Student: The target is a nucleotidyltransferase family protein from Cyanophyceae.

Target sequence: MTTRSMKPIAKEEVLAQLKALKPELAQRYGVGQIGVFGSVARNEAHEESDIDVVVQMLPDILKRASLKAELEEKFGRDVDVIRYWHGMNQFLKARIDQEAVYA

Starting nanobody: DVQLVESGGGLVQPGGSLRLSCAASESIVRKFGMAWYRQGPGEQRELVAVISRKGEPVYADSVKGRFTISRDNAKNMVYLLMSNLRPEDTAVYYCNRIYAGPWGQGTQVTVSS

Computed backbone of the complex, before any changes:
Amino acid sequence: MTTRSMKPIAKEEVLAQLKALKPELAQRYGVGQIGVFGSVARNEAHEESDIDVVVQMLPDILKRASLKAELEEKFGRDVDVIRYWHGMNQFLKARIDQEAVYA
Amino acid sequence: DVQLVESGGGLVQPGGSLRLSCAASESIVRKFGMAWYRQGPGEQRELVAVISRKGEPVYADSVKGRFTISRDNAKNMVYLLMSNLRPEDTAVYYCNRIYAGPWGQGTQVTVSS
């Protein structure tokens, strides 16, 4: 059976882990909403794909870098953490508004 | 397995420099983001700098421009180059993965005239 490292990242598994982590992330980083977008949200992610994460939090580049590192450890792969705010790049904002799935 | 071991601390005059080292197992440094923390007398431990798995650093405002975090995956090392040191930088410095396990002994940095 070939269910090993070639299996795509399951959106539902990522969301379940984010949901379980949410209370700690709120306390440590001030995270409110947290979700996925990009290839994971579209069910197109593969073993080498990054996980694109969108978060509601106050601007704090050190906390965001720490959150990124914690999530990378938990998921065993690269994670991009994007802070959602209304003045962000409009193309990116539109993509997140359309495809993000929140934990 | 080798745990994270901090070294390179010492007594230095204001304006001086030190390079802290963190020796780690190969599987930890290459696989994870790494951080330096510090804890001053009677203070809570605070995050000083983070370096991503790919080597991108981010710093606390209090040390930005004076401290440089780096990694050497070939030697399984993480470094903190501290320059223009001030008495307020006096603390025990610790390296670790983010929210990982127990803390080590750390390395004492004392900035005093």

All the structures and binding outcomes here come from computer prediction, not measurement.

Numbering sequentially along each chain, the first round mutates the binder's lysine 31 to phenylalanine and glycine 33 to serine. In CDR1, Lys31 has no steady contact and Gly33 grazes the target's Ala69. Does this weaken binding?

Tutor: Not weaker; stronger, in fact, by prediction, so both enter the baseline. Phe31 still has no steady partner, Ser33 only grazes Ala69, and the binder's Val50 shifts from the target's Ala65 to Ser66. These contacts don't explain the gain.

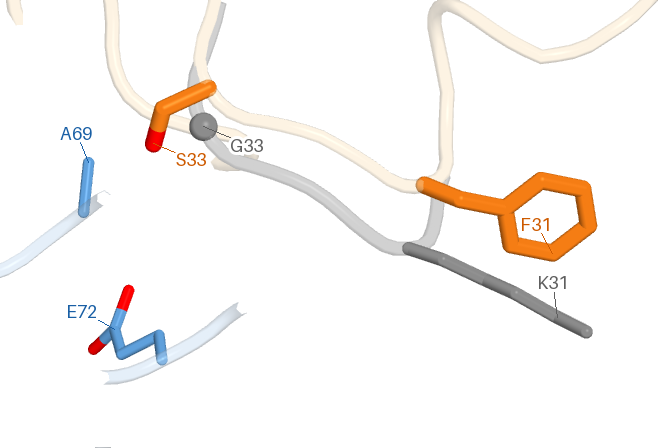
Lysine 31 to phenylalanine and glycine 33 to serine near Ala69 and Glu72, with old side chains gray, new ones orange and target residues blue. In every panel, a dashed line is a polar contact in that particular model; the text counts only contacts that most of the models share.

Student: Next come valine 58 to lysine and tyrosine 99 to phenylalanine. Val58, in CDR2, rests on the target's helical Ile61, Leu62 and Ala65, and Tyr99, in CDR3, on its Arg28 and Tyr29. Help, hindrance or neither?

Tutor: A large predicted hindrance. Phe99 keeps its partners, but Lys58 loses Leu62, and the binder's Val50 loses Ser66. A charge probably suits that hydrophobic patch poorly, though neither mutation is tested alone.

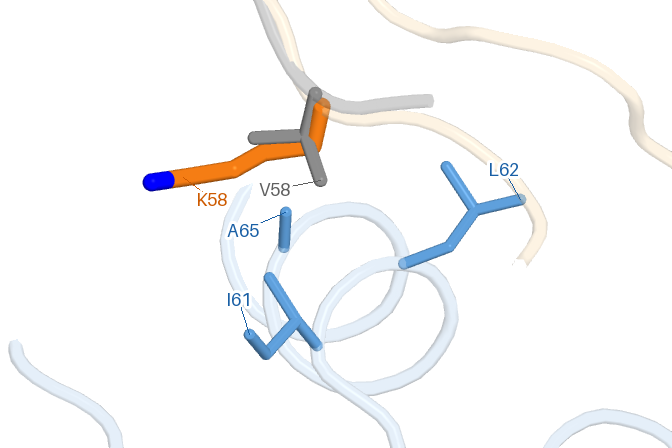
Valine 58 to lysine beside the target's Ile61, Leu62 and Ala65.

Student: The binder's Ile98, in CDR3, lies against the target's Ser66, Ala69 and Glu70. Does isoleucine 98 to proline reduce affinity?

Tutor: Yes, predicted affinity falls. Proline keeps Ser66 and Ala69 but misses Glu70, and the binder's Val50 loses Ser66. In this baseline, the shorter reach may cost useful packing.

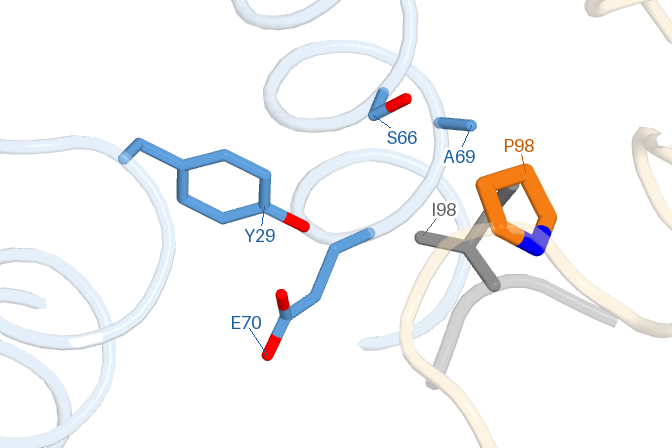
Isoleucine 98 to proline near the target's Ser66, Ala69 and Glu70.

Student: From that same isoleucine, with the same partners, what's the outcome of isoleucine 98 to asparagine?

Tutor: A reduction in modelled binding. Asparagine makes no lasting contact, perhaps because its polar amide prefers water to the surface around the target's Ala69.

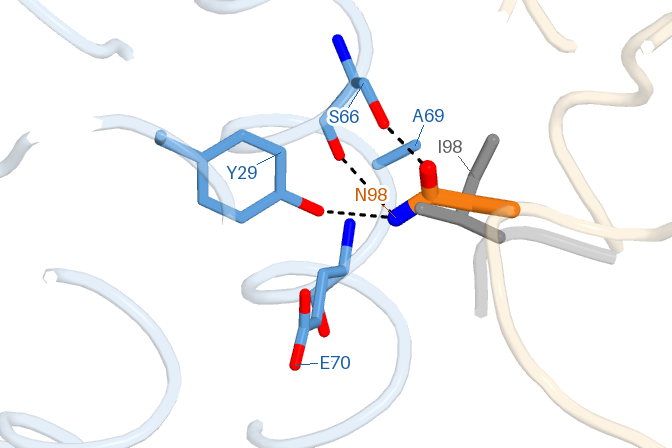
Isoleucine 98 to asparagine near the target's Ser66, Ala69 and Glu70.

Student: Val50, in the binder's CDR2, touches the target's Leu62 and Ser66. Does valine 50 to histidine hold on more tightly?

Tutor: Seemingly not; the predicted grip loosens. Histidine trades both partners for Ala65. A polar ring likely fits there less well than a branched hydrocarbon.

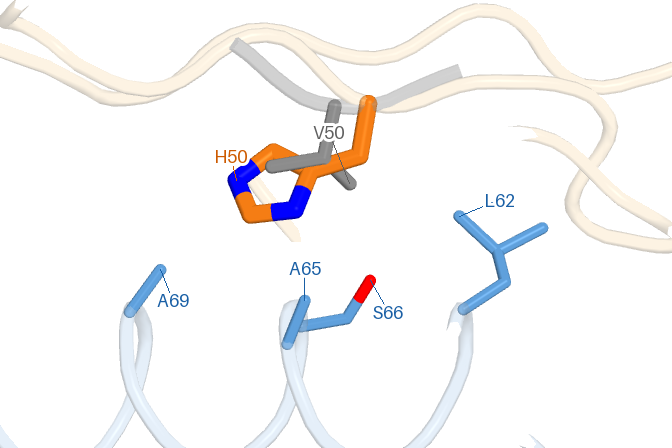
Valine 50 to histidine by the target's Leu62, Ala65 and Ser66.

Student: Ser52, also in CDR2, has no regular contact with the target. Does serine 52 to leucine make a weaker binder?

Tutor: No, a stronger one, as computed, and it joins the baseline. Leucine reaches the target's Ala65 and Lys68, although the binder's Val50 loses Ser66. It probably buries nonpolar surface that serine cannot reach, including lysine's hydrocarbon stem.

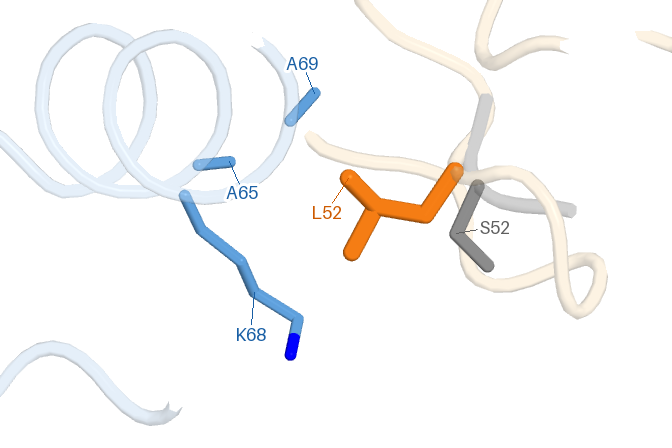
Serine 52 to leucine by the target's Ala65, Lys68 and Ala69.

Student: What's your verdict on lysine 54 to arginine with isoleucine 98 to proline? Lys54, in CDR2, forms a salt bridge with Asp78 in a target loop, and Ile98 still meets the target's Ser66, Ala69 and Glu70.

Tutor: A predicted help, and both are carried forward. Arg54 keeps the bridge and Pro98 touches only Ala69, while the binder's Ser33, Val50 and Arg97 gain packing on Ala69, Ser66 and Glu73 respectively. The interface may seat better overall. Proline alone hurt an earlier baseline, so context may matter, but neither mutation can take the credit.

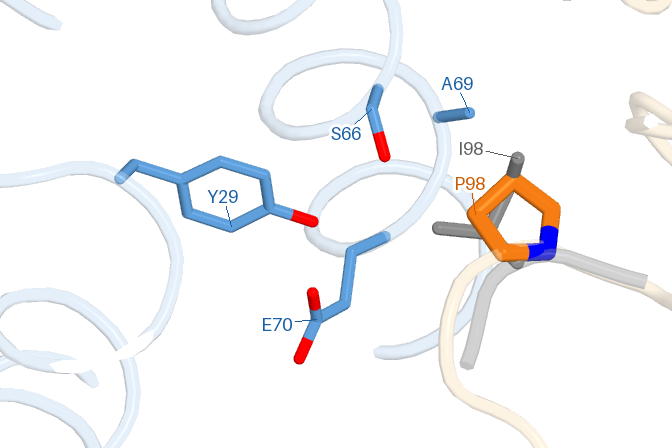
Isoleucine 98 to proline near the target's Ser66, Ala69 and Glu70.

Student: With Pro98 now on the target's Ala69, does proline 98 to leucine lower affinity?

Tutor: Yes, predicted affinity drops sharply. Leucine touches Ser66 instead, and the binder's Ser33, Val50 and Leu52 each lose a contact. Proline's compact, rigid ring may now help its neighbors settle against the helix.

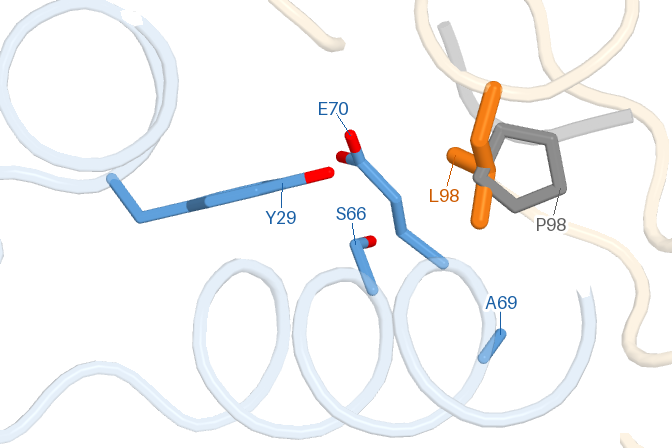
Proline 98 to leucine near the target's Ser66 and Ala69.

Student: What comes of valine 50 to methionine plus proline 98 to aspartate? Val50 sits on the target's Leu62 and Ser66, and Pro98 on its Ala69.

Tutor: A steep reduction in predicted binding, with no reliable placement of the binder. Aspartate might be repelled by the target's Glu70, or methionine might crowd the helix, but their effects can't be separated.

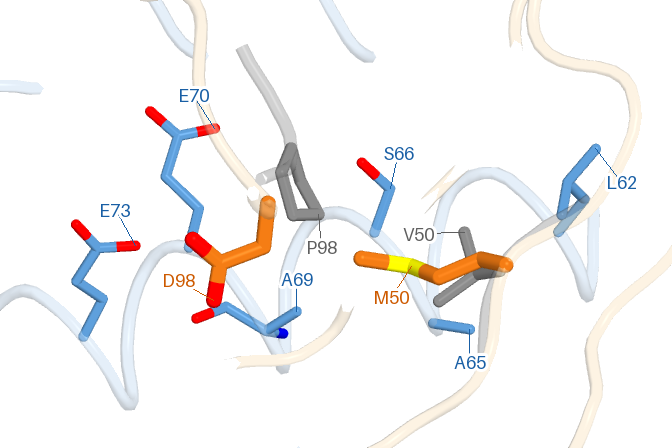
Valine 50 to methionine and proline 98 to aspartate, overlaid on the earlier pose near the target's Leu62, Ser66, Ala69 and Glu70.

Student: Phe32, in CDR1, leans on the target's Glu73, and Pro98 on its Ala69. Do phenylalanine 32 to tyrosine and proline 98 to isoleucine tighten the hold?

Tutor: Seemingly not; the modelled hold slackens. Tyr32 keeps Glu73 and Ile98 regains Ser66 and Glu70, but the binder's Ser33, Val50 and Arg97 lose the packing that arrived alongside proline. That hints at proline's role, though tyrosine could contribute.

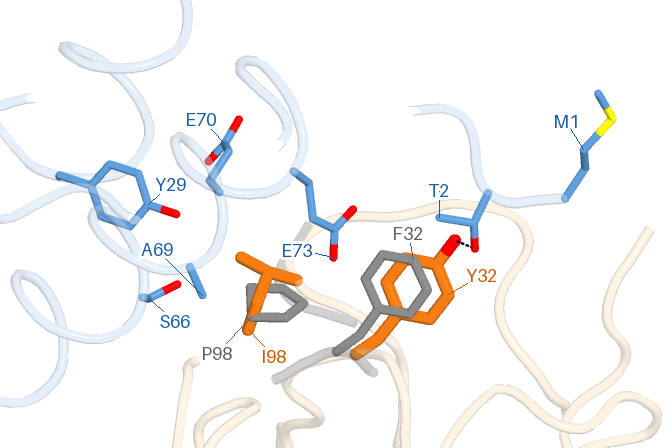
Phenylalanine 32 to tyrosine and proline 98 to isoleucine near the target's Ala69, Glu70 and Glu73.

Student: Ser33 contacts the target's Ala69, while Arg97, in CDR3, packs against its Glu73 and forms a salt bridge there. Do serine 33 to alanine and arginine 97 to glutamate weaken binding?

Tutor: Yes, the prediction is far weaker, and no dependable binding arrangement emerges. Placing a negative charge opposite Glu73 is the likely cause, though alanine's share is unknown.

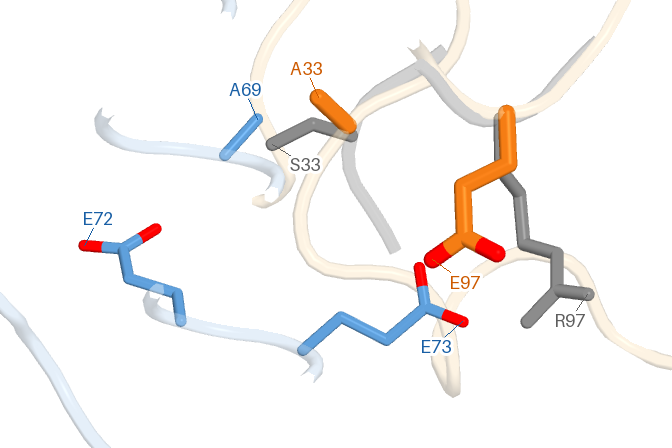
Serine 33 to alanine and arginine 97 to glutamate, overlaid on the earlier pose near the target's Ala69, Glu72 and Glu73.

Student: Val50 still meets the target's Leu62 and Ser66. Is valine 50 to isoleucine a help or a hindrance?

Tutor: Neither, really, by prediction, so valine stays. Isoleucine adds the target's Ala65, while the binder's Ser33 loses Ala69. The gain and loss may cancel.

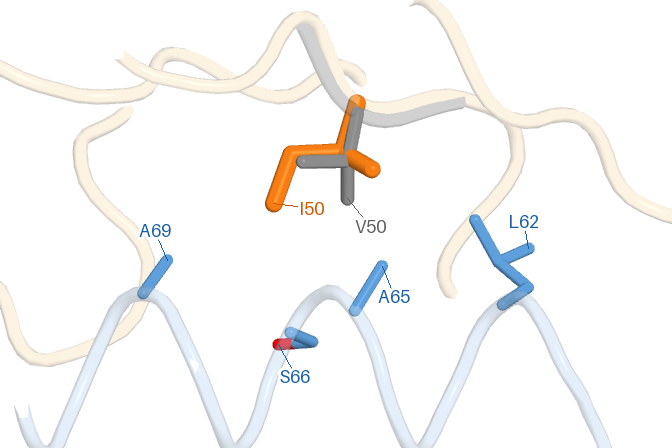
Valine 50 to isoleucine by the target's Leu62, Ala65 and Ser66.

Student: Arg54 pairs with the target's Asp78. Does arginine 54 to histidine reduce affinity?

Tutor: Yes, computed affinity decreases. Histidine only brushes Asp78; being shorter and mostly uncharged, it presumably can't sustain the salt bridge.

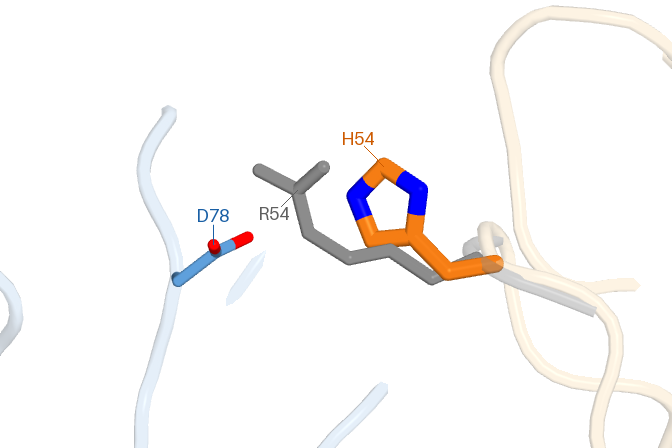
Arginine 54 to histidine opposite the target's Asp78.

Student: What's the outcome of proline 98 to leucine with tyrosine 99 to threonine? Pro98 touches the target's Ala69, and Tyr99 its Arg28 and Tyr29.

Tutor: A large predicted reduction. Leu98 meets Ser66 and Ala69, and Thr99 moves to Ala69, Glu70 and Glu73, hydrogen bonding with the last. Yet the binder's Ser33, Val50 and Arg97 lose packing. Leucine alone was already very damaging, so threonine needn't be at fault.

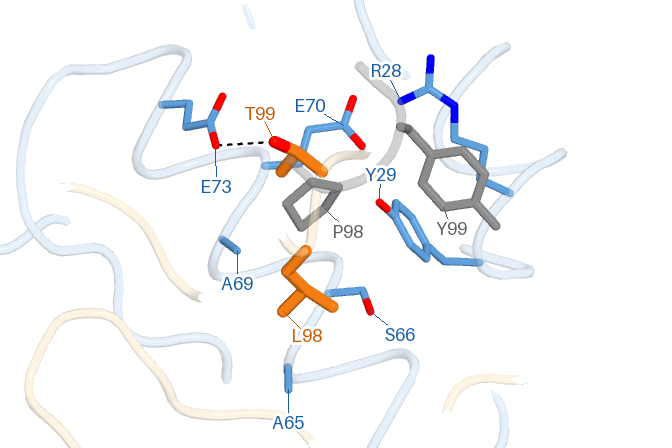
Proline 98 to leucine and tyrosine 99 to threonine near the target's Tyr29, Ala69 and Glu73.

Student: Does tyrosine 99 to arginine, replacing the ring that rests on the target's Arg28 and Tyr29, grip more tightly?

Tutor: Seemingly not; the predicted grip stays similar, and tyrosine remains. Arginine forms a salt bridge with the target's Glu73, and the binder's Pro98 gains Ser66. These may offset the lost packing, or the ring may contribute little.

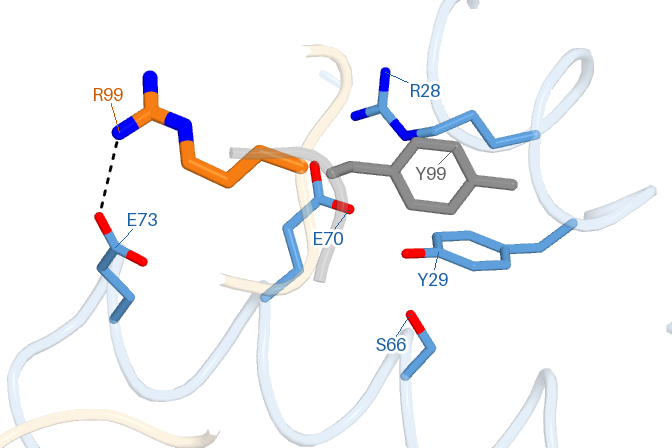
Tyrosine 99 to arginine near the target's Arg28, Tyr29 and Glu73.

Student: And does tyrosine 99 to glycine, at that same contact with the target's Arg28 and Tyr29, make a weaker binder?

Tutor: Not weaker; stronger, the prediction says, and it becomes the baseline. Glycine merely skims the target's Arg28, Tyr29 and Glu70. The binder's Pro98 gains Ser66, but it did so with arginine too, so contacts don't explain this. Glycine's flexibility may ease the turn after proline.

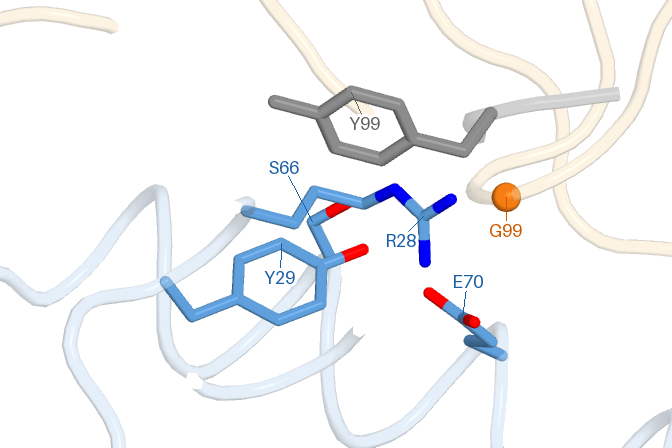
Tyrosine 99 to glycine near the target's Arg28, Tyr29 and Glu70.

Student: Which design is best overall?

Tutor: This last one, carrying Phe31, Ser33, Leu52, Arg54, Pro98 and Gly99. Its predicted binding is far better than the starting design's, with a confidently modelled interface.

Final sequence: DVQLVESGGGLVQPGGSLRLSCAASESIVRFFSMAWYRQGPGEQRELVAVILRRGEPVYADSVKGRFTISRDNAKNMVYLLMSNLRPEDTAVYYCNRPGAGPWGQGTQVTVSS

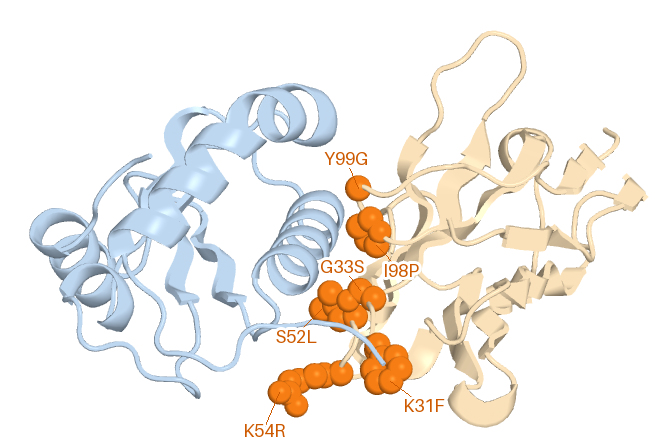
The final complex, with the target pale blue, the binder pale orange and side chains differing from the start as orange spheres.

Student: So what does this target want from a binder?

Tutor: The predictions favor hydrophobic cover along the target's helical stretch from Ile61 to Ala69, supplied by the binder's Leu47, Val50, Leu52 and Val58. Position 50 accepts valine or isoleucine, and position 52 prefers leucine to serine.

They also favor positive charges facing the target's acids. The binder's Arg53 pairs with Glu72 and Asp78, Arg54 with Asp78, and Arg97 with Glu73, where Phe32 also packs. The binder's small Ser33 and compact Pro98 sit on Ala69, although proline is favored only in the later designs. Position 99 does best as glycine among the residues tried.

The predictions discourage histidine at 50 or 54, and asparagine or leucine at 98. Lysine at 58 and acids at 97 or 98 also look risky, though each appears only alongside another mutation.